Researcher: A binder here must cover exposed hydrophobic side chains while satisfying the backbone groups and charges among them. The target is a FeoA domain protein from Lachnospiraceae, and the binder is a nanobody, numbered sequentially rather than by an antibody scheme.

Target sequence: MAYVPLCQLREGQYGIIRSITCSKEEKPYKQAILQRFLDLGFCEETPIQCINTGIFHNPHAYKIRGSVLAIRNEDAAFILVEPLAENCKL

Starting nanobody: QWQLVESGGGLVQAGGSLRLSCTASGFTVSSYLMGWYRQTAGNEREWVAFIYTDGGTNYADSVKGRFTISRDNAKNTVYLQMNSLKPEDTAVYYCAAFDTSRDDRFGNTNLYWGQGTPVTVSS

Modeller: Every structure and every effect on binding here is a computed prediction, not a measurement.

Researcher: Binder Tyr52, in CDR2, touches target Ala2 and Tyr3 and hydrogen-bonds to the Tyr3 backbone. Is Y52L harmful or helpful to the complex?

Modeller: Harmful, by prediction, so the start remains the baseline. The variant has no reliable placement on the target. Leucine's side chain cannot hydrogen-bond, which may be the cost.

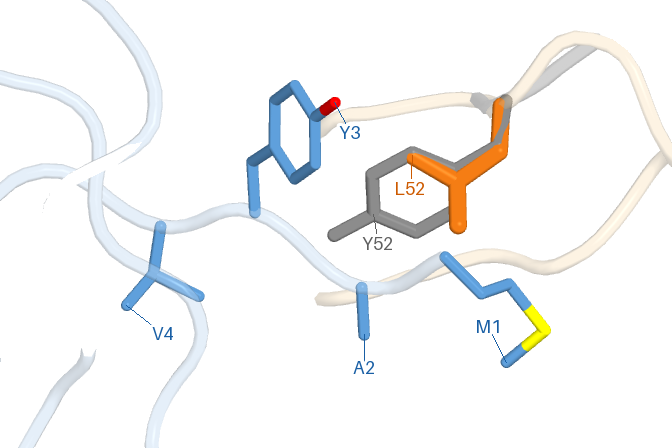
Y52L beside target Met1 to Val4, with the old side chain gray, the new one orange and target residues blue. Only one of the repeated predictions is pictured each time, with dashes for its possible hydrogen bonds; the text follows the consensus of the predictions, so the two can differ.

Researcher: Binder Leu111, in CDR3, lies against target Ser23 and Phe78, and its backbone hydrogen-bonds with Cys22 and Ser23. Is the L111S variant a weaker or stronger partner?

Modeller: Weaker, the model suggests, so leucine stays. The pose is uncertain, but serine is probably too small and polar to cover that phenyl ring.

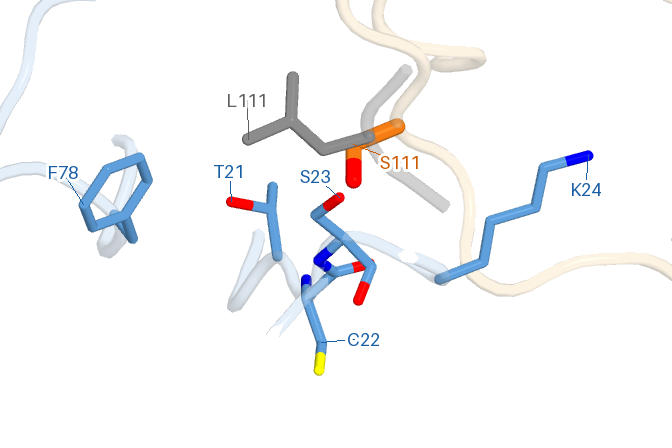
L111S near target Cys22, Ser23 and Phe78.

Researcher: Back to Tyr52 and its contacts with target Ala2 and Tyr3. Is Y52N predicted to strengthen or weaken binding?

Modeller: Predicted to strengthen it, making this the baseline. Asparagine keeps the Ala2 contact and the backbone hydrogen bond. Binder Leu33 now reaches target Tyr3 and Leu80, and binder Tyr37 bonds to the backbone of target Ala77. A compact polar group may let its neighbours settle closer.

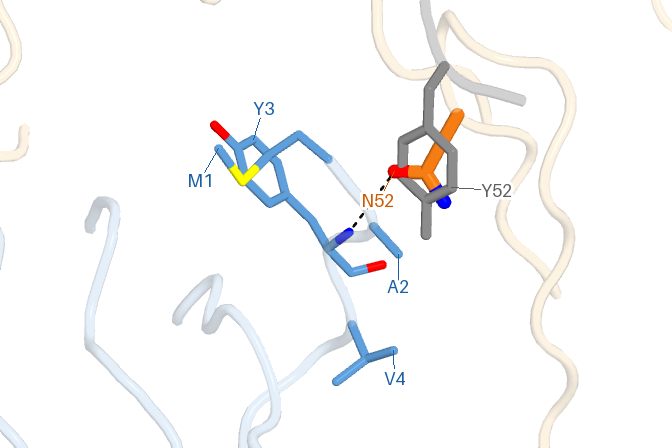
Y52N beside target Ala2 and Tyr3.

Researcher: L111D puts an acid where leucine meets target Cys22, Ser23 and Phe78. Does it harm or help?

Modeller: It harms the predicted complex greatly and is dropped. No dependable pose emerges; stripping water from a carboxylate beside an aromatic ring is probably costly.

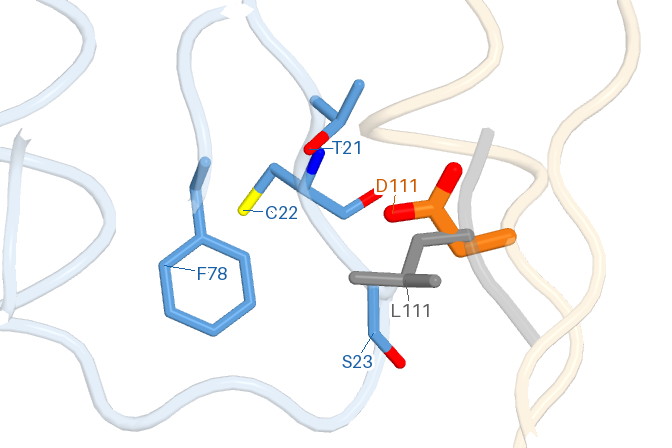
L111D near target Cys22, Ser23 and Phe78.

Researcher: This step pairs L111V, at the same site, with F98G in CDR3, where phenylalanine covers target Thr21 and Leu80. A weaker or stronger partner?

Modeller: Far weaker in the prediction, with no trustworthy pose, so neither is kept. Both remove hydrophobic surface, and glycine may loosen the loop, but their effects cannot be separated.

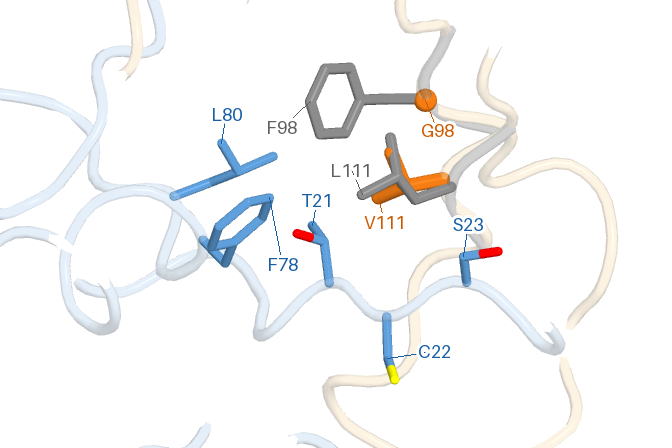
F98G and L111V with target Thr21, Phe78 and Leu80.

Researcher: Binder Leu33, in CDR1, rests against target Tyr3 and Leu80. Is L33W expected to strengthen or weaken binding?

Modeller: Expected to weaken it sharply, so the baseline stands. The binder's placement is unresolved, and I suspect the indole is too large for the space.

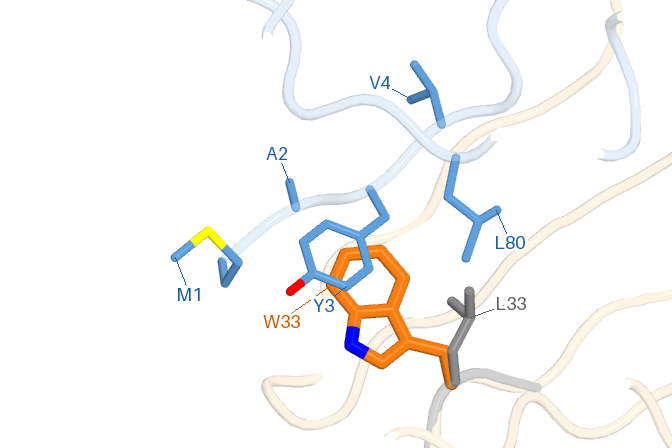
L33W near target Tyr3 and Leu80.

Researcher: Binder Asp104, in CDR3, touches the target's Glu44, acid against acid. Is D104R harmful or helpful?

Modeller: Helpful, as modelled, and it joins the baseline. Arginine forms a salt bridge with that glutamate and hydrogen-bonds to the backbone of target Arg18. Turning repulsion into attraction likely explains the gain.

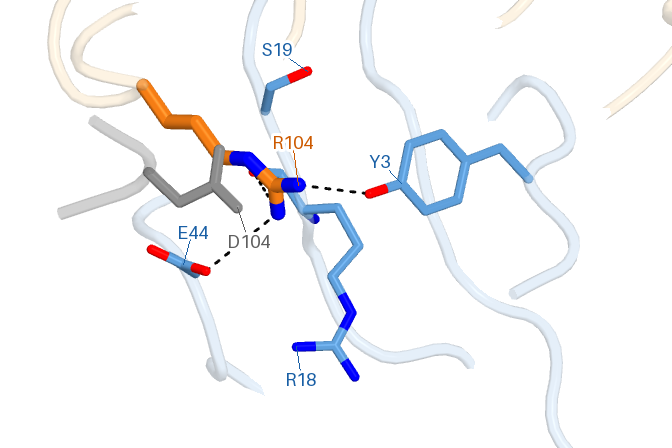
D104R with target Arg18 and Glu44.

Researcher: L33Y gives the leucine beside target Tyr3 and Leu80 a different replacement. Is that variant weaker or stronger?

Modeller: Much weaker, by prediction, and Leu33 stays. There is no credible pose to inspect, but both aromatic replacements fare badly, which suggests limited room.

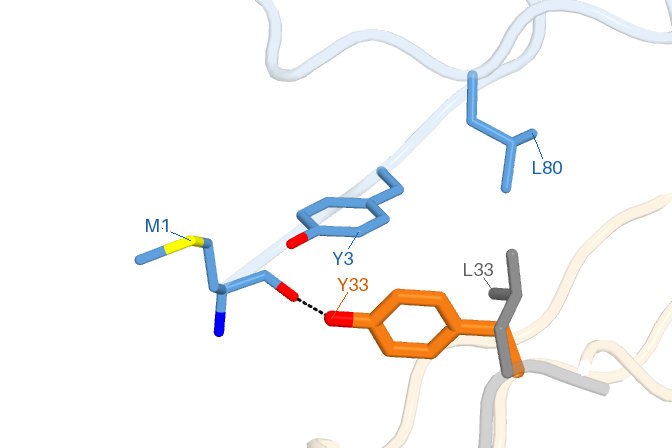
L33Y near target Met1, Tyr3 and Leu80.

Researcher: In this baseline, Leu111 touches target Cys22, Ser23 and Phe78. Does L111I strengthen or weaken predicted binding?

Modeller: It is predicted to weaken it, so leucine remains. Isoleucine retains those neighbours and adds target Thr21 and a backbone hydrogen bond with Cys22, so the contacts don't explain the result. Branching nearer the backbone might fit less comfortably.

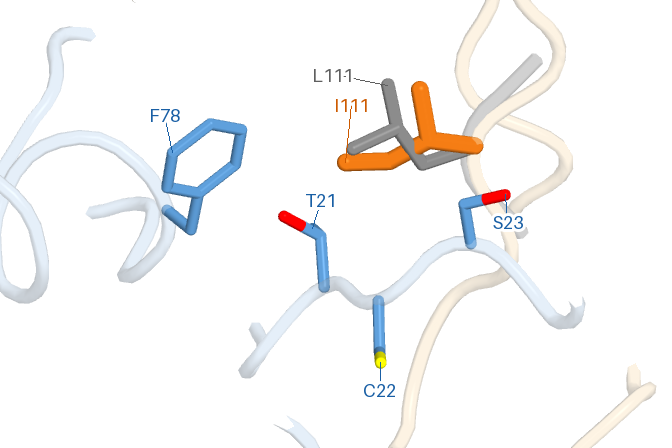
L111I with target Thr21, Cys22, Ser23 and Phe78.

Researcher: Binder Asn58, in CDR2, leans on target Val4. Is N58G harmful or helpful?

Modeller: Very harmful to the computed complex, and it is not kept. The pose is unreliable. Glycine removes the side chain and adds flexibility, and either could matter.

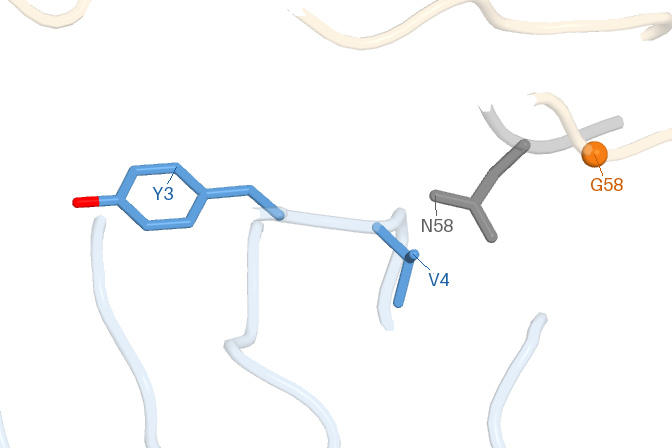
N58G beside target Tyr3 and Val4.

Researcher: R104Q replaces the arginine that engages target Glu44 and the Arg18 backbone. A weaker or stronger partner?

Modeller: Weaker, according to the model, so arginine stays. Glutamine makes no lasting target contact. Since arginine outranks both it and aspartate, positive charge or longer reach seems useful here.

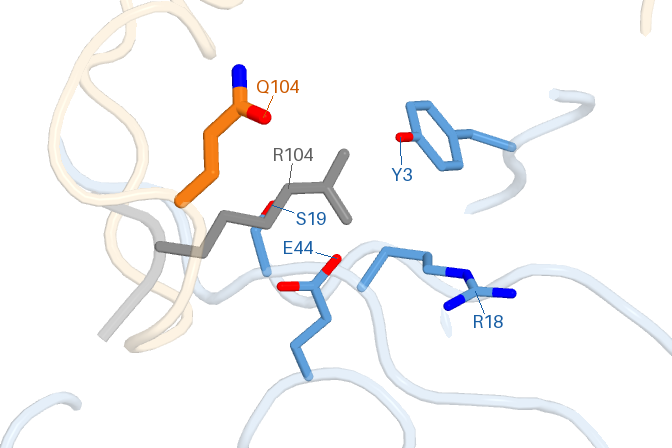
R104Q with target Arg18 and Glu44.

Researcher: R105Q changes a CDR3 residue with no steady target contact, while L111Y replaces the leucine against target Cys22, Ser23 and Phe78. Together, do they strengthen or weaken binding?

Modeller: They are predicted to weaken it greatly, and both are dropped. Tyrosine still meets Cys22 and Ser23 but leaves Phe78. Binder Gly107 and Thr109 lose their backbone bonds to target Ile20 and Cys22. Target Tyr3 touches binder Thr100 instead of Phe50, and binder Arg102 nears the like-charged target Arg18. Tyrosine may displace the loop, though this step isolates neither change.

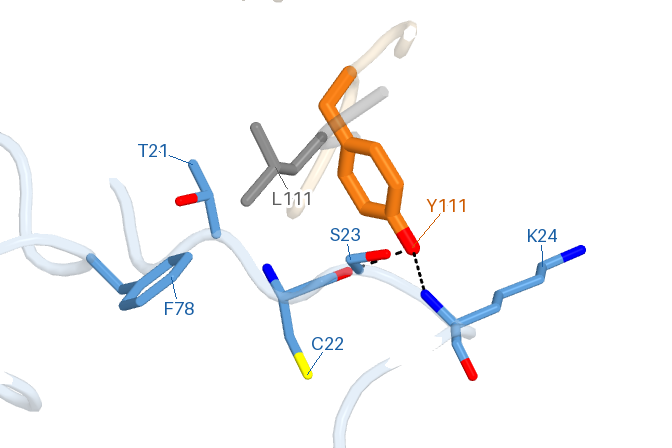
L111Y near target Cys22, Ser23 and Phe78.

Researcher: Also in CDR3, Asp103 has no persistent target contact, and Phe106 only grazes target Ile20 and Leu38. Is D103R with F106R harmful or helpful?

Modeller: Helpful, in the prediction, and both enter the baseline. Arg103 finds no steady partner and Arg106 just brushes Leu38, so the contacts leave the gain unexplained. The added positive charge might contribute, but neither change can be credited alone.

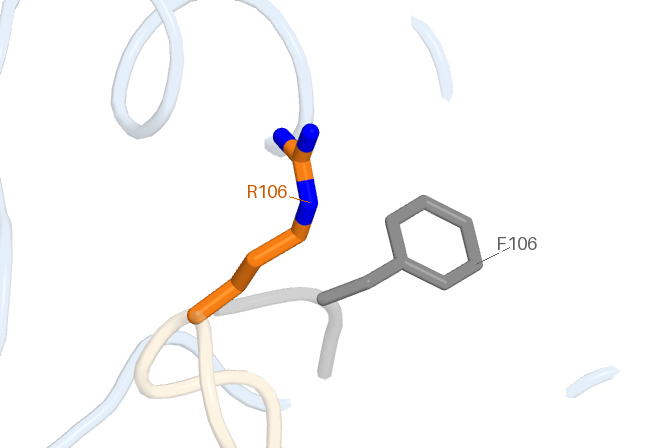
F106R, with no target residue close enough to be drawn.

Researcher: Binder Thr109, in CDR3, hydrogen-bonds to target Ser19, touches Thr21 and pairs its backbone with Ile20 and Cys22. Is the T109Y variant weaker or stronger?

Modeller: Stronger, as computed, and it becomes the baseline. Tyrosine lies along target Cys22, Ser23 and Lys24, and both touches and hydrogen-bonds to Gln31. Binder Asn110 now bonds to target Ser19, and binder Arg104 reaches target Cys22 and Leu38, although binder Gly107 loses its backbone bond to target Ile20. The loop seems to rearrange, with the ring covering more surface.

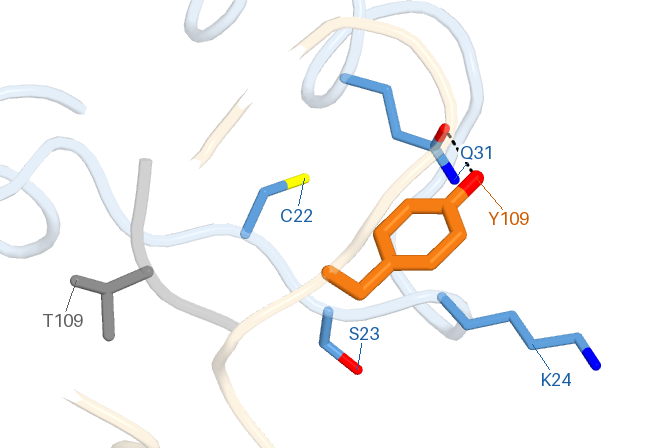
T109Y with target Cys22, Ser23, Lys24 and Gln31.

Researcher: Y109L removes that ring from target Cys22 to Lys24 and Gln31. Is it predicted to strengthen or weaken binding?

Modeller: Predicted to weaken it, so tyrosine stays. Leucine touches only Lys24. Binder Arg104 loses target Cys22 and Leu38, while binder Thr100 gains target Tyr3. Leucine, like threonine, presumably cannot offer a broad face with a hydroxyl that reaches Gln31.

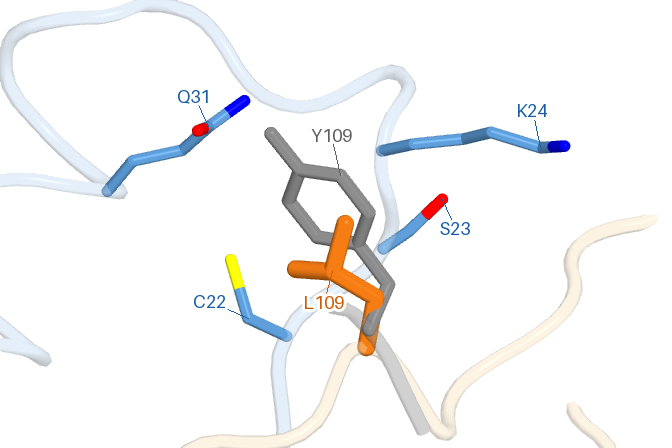
Y109L with target Cys22, Ser23, Lys24 and Gln31.

Researcher: Binder Phe50, in CDR2, nestles among target Tyr3, Val4, Pro5 and Leu80. Leu111 meets target Thr21 to Ser23 and Phe78, its backbone bonding to Cys22 and Ser23. Is F50W with L111Q harmful or helpful?

Modeller: Severely harmful, by prediction, so the baseline holds. No convincing pose is found. Tryptophan may crowd its site and glutamine may be too polar for Phe78, but either change could dominate.

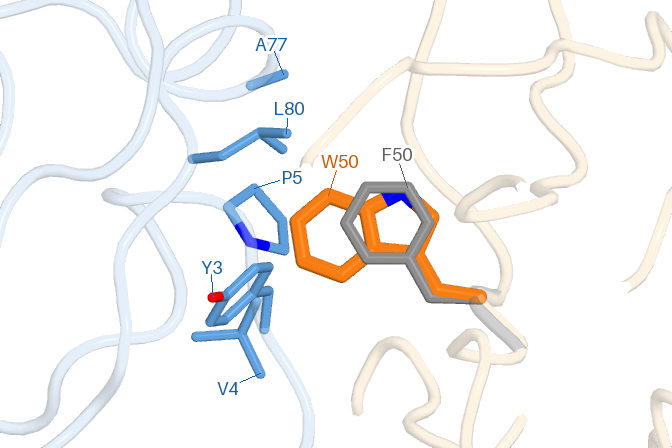
F50W near target Tyr3, Val4, Pro5 and Leu80.

Researcher: Which variant ranks highest overall?

Modeller: The one carrying Y52N, D103R, D104R, F106R and T109Y. It ranks far above the start in predicted binding, and its interface is modelled with confidence.

Its sequence: QWQLVESGGGLVQAGGSLRLSCTASGFTVSSYLMGWYRQTAGNEREWVAFINTDGGTNYADSVKGRFTISRDNAKNTVYLQMNSLKPEDTAVYYCAAFDTSRRRRRGNYNLYWGQGTPVTVSS

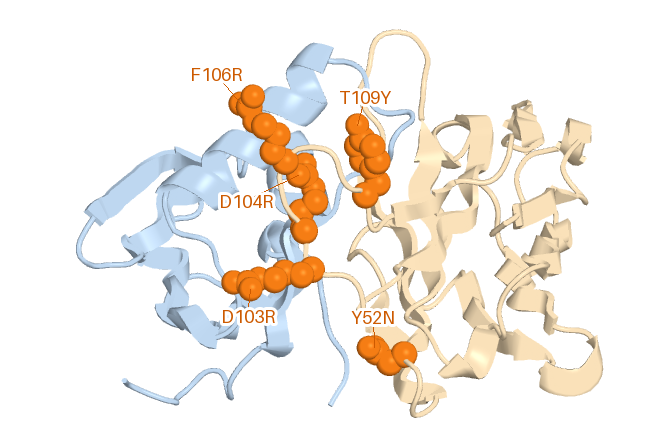
The whole final complex, with the target pale blue, the binder pale orange and side chains that differ from the start as orange spheres.

Researcher: What does this target want from a binder?

Modeller: The predictions favor closely fitted hydrophobic cover. Binder Leu33, Phe50 and Phe98 gather around target Leu80, while binder Leu111 and framework residues Tyr37 and Trp113 meet target Phe78. Binder Trp47 covers target Pro5.

Around that core, they favor a compact hydrogen-bonding side chain at binder position 52 for the target's Tyr3 backbone, asparagine at 58 against target Val4, and tyrosine at 109 reaching target Gln31. The backbones of binder Asn110 and Leu111 pair with target Cys22. Arginine is preferred at 104, although in the final model it lies against target Ile20, Cys22 and Leu38 and bonds to Gln35, without the earlier salt bridge. Arginines at 103 and 106 are supported only as a pair.

The predictions disfavor large aromatics at 33, leucine at 52 or 109, glycine at 58, and aspartate or glutamine at 104. Every variant that replaces Leu111 ranks lower, even with isoleucine, so shape there seems to matter along with hydrophobicity.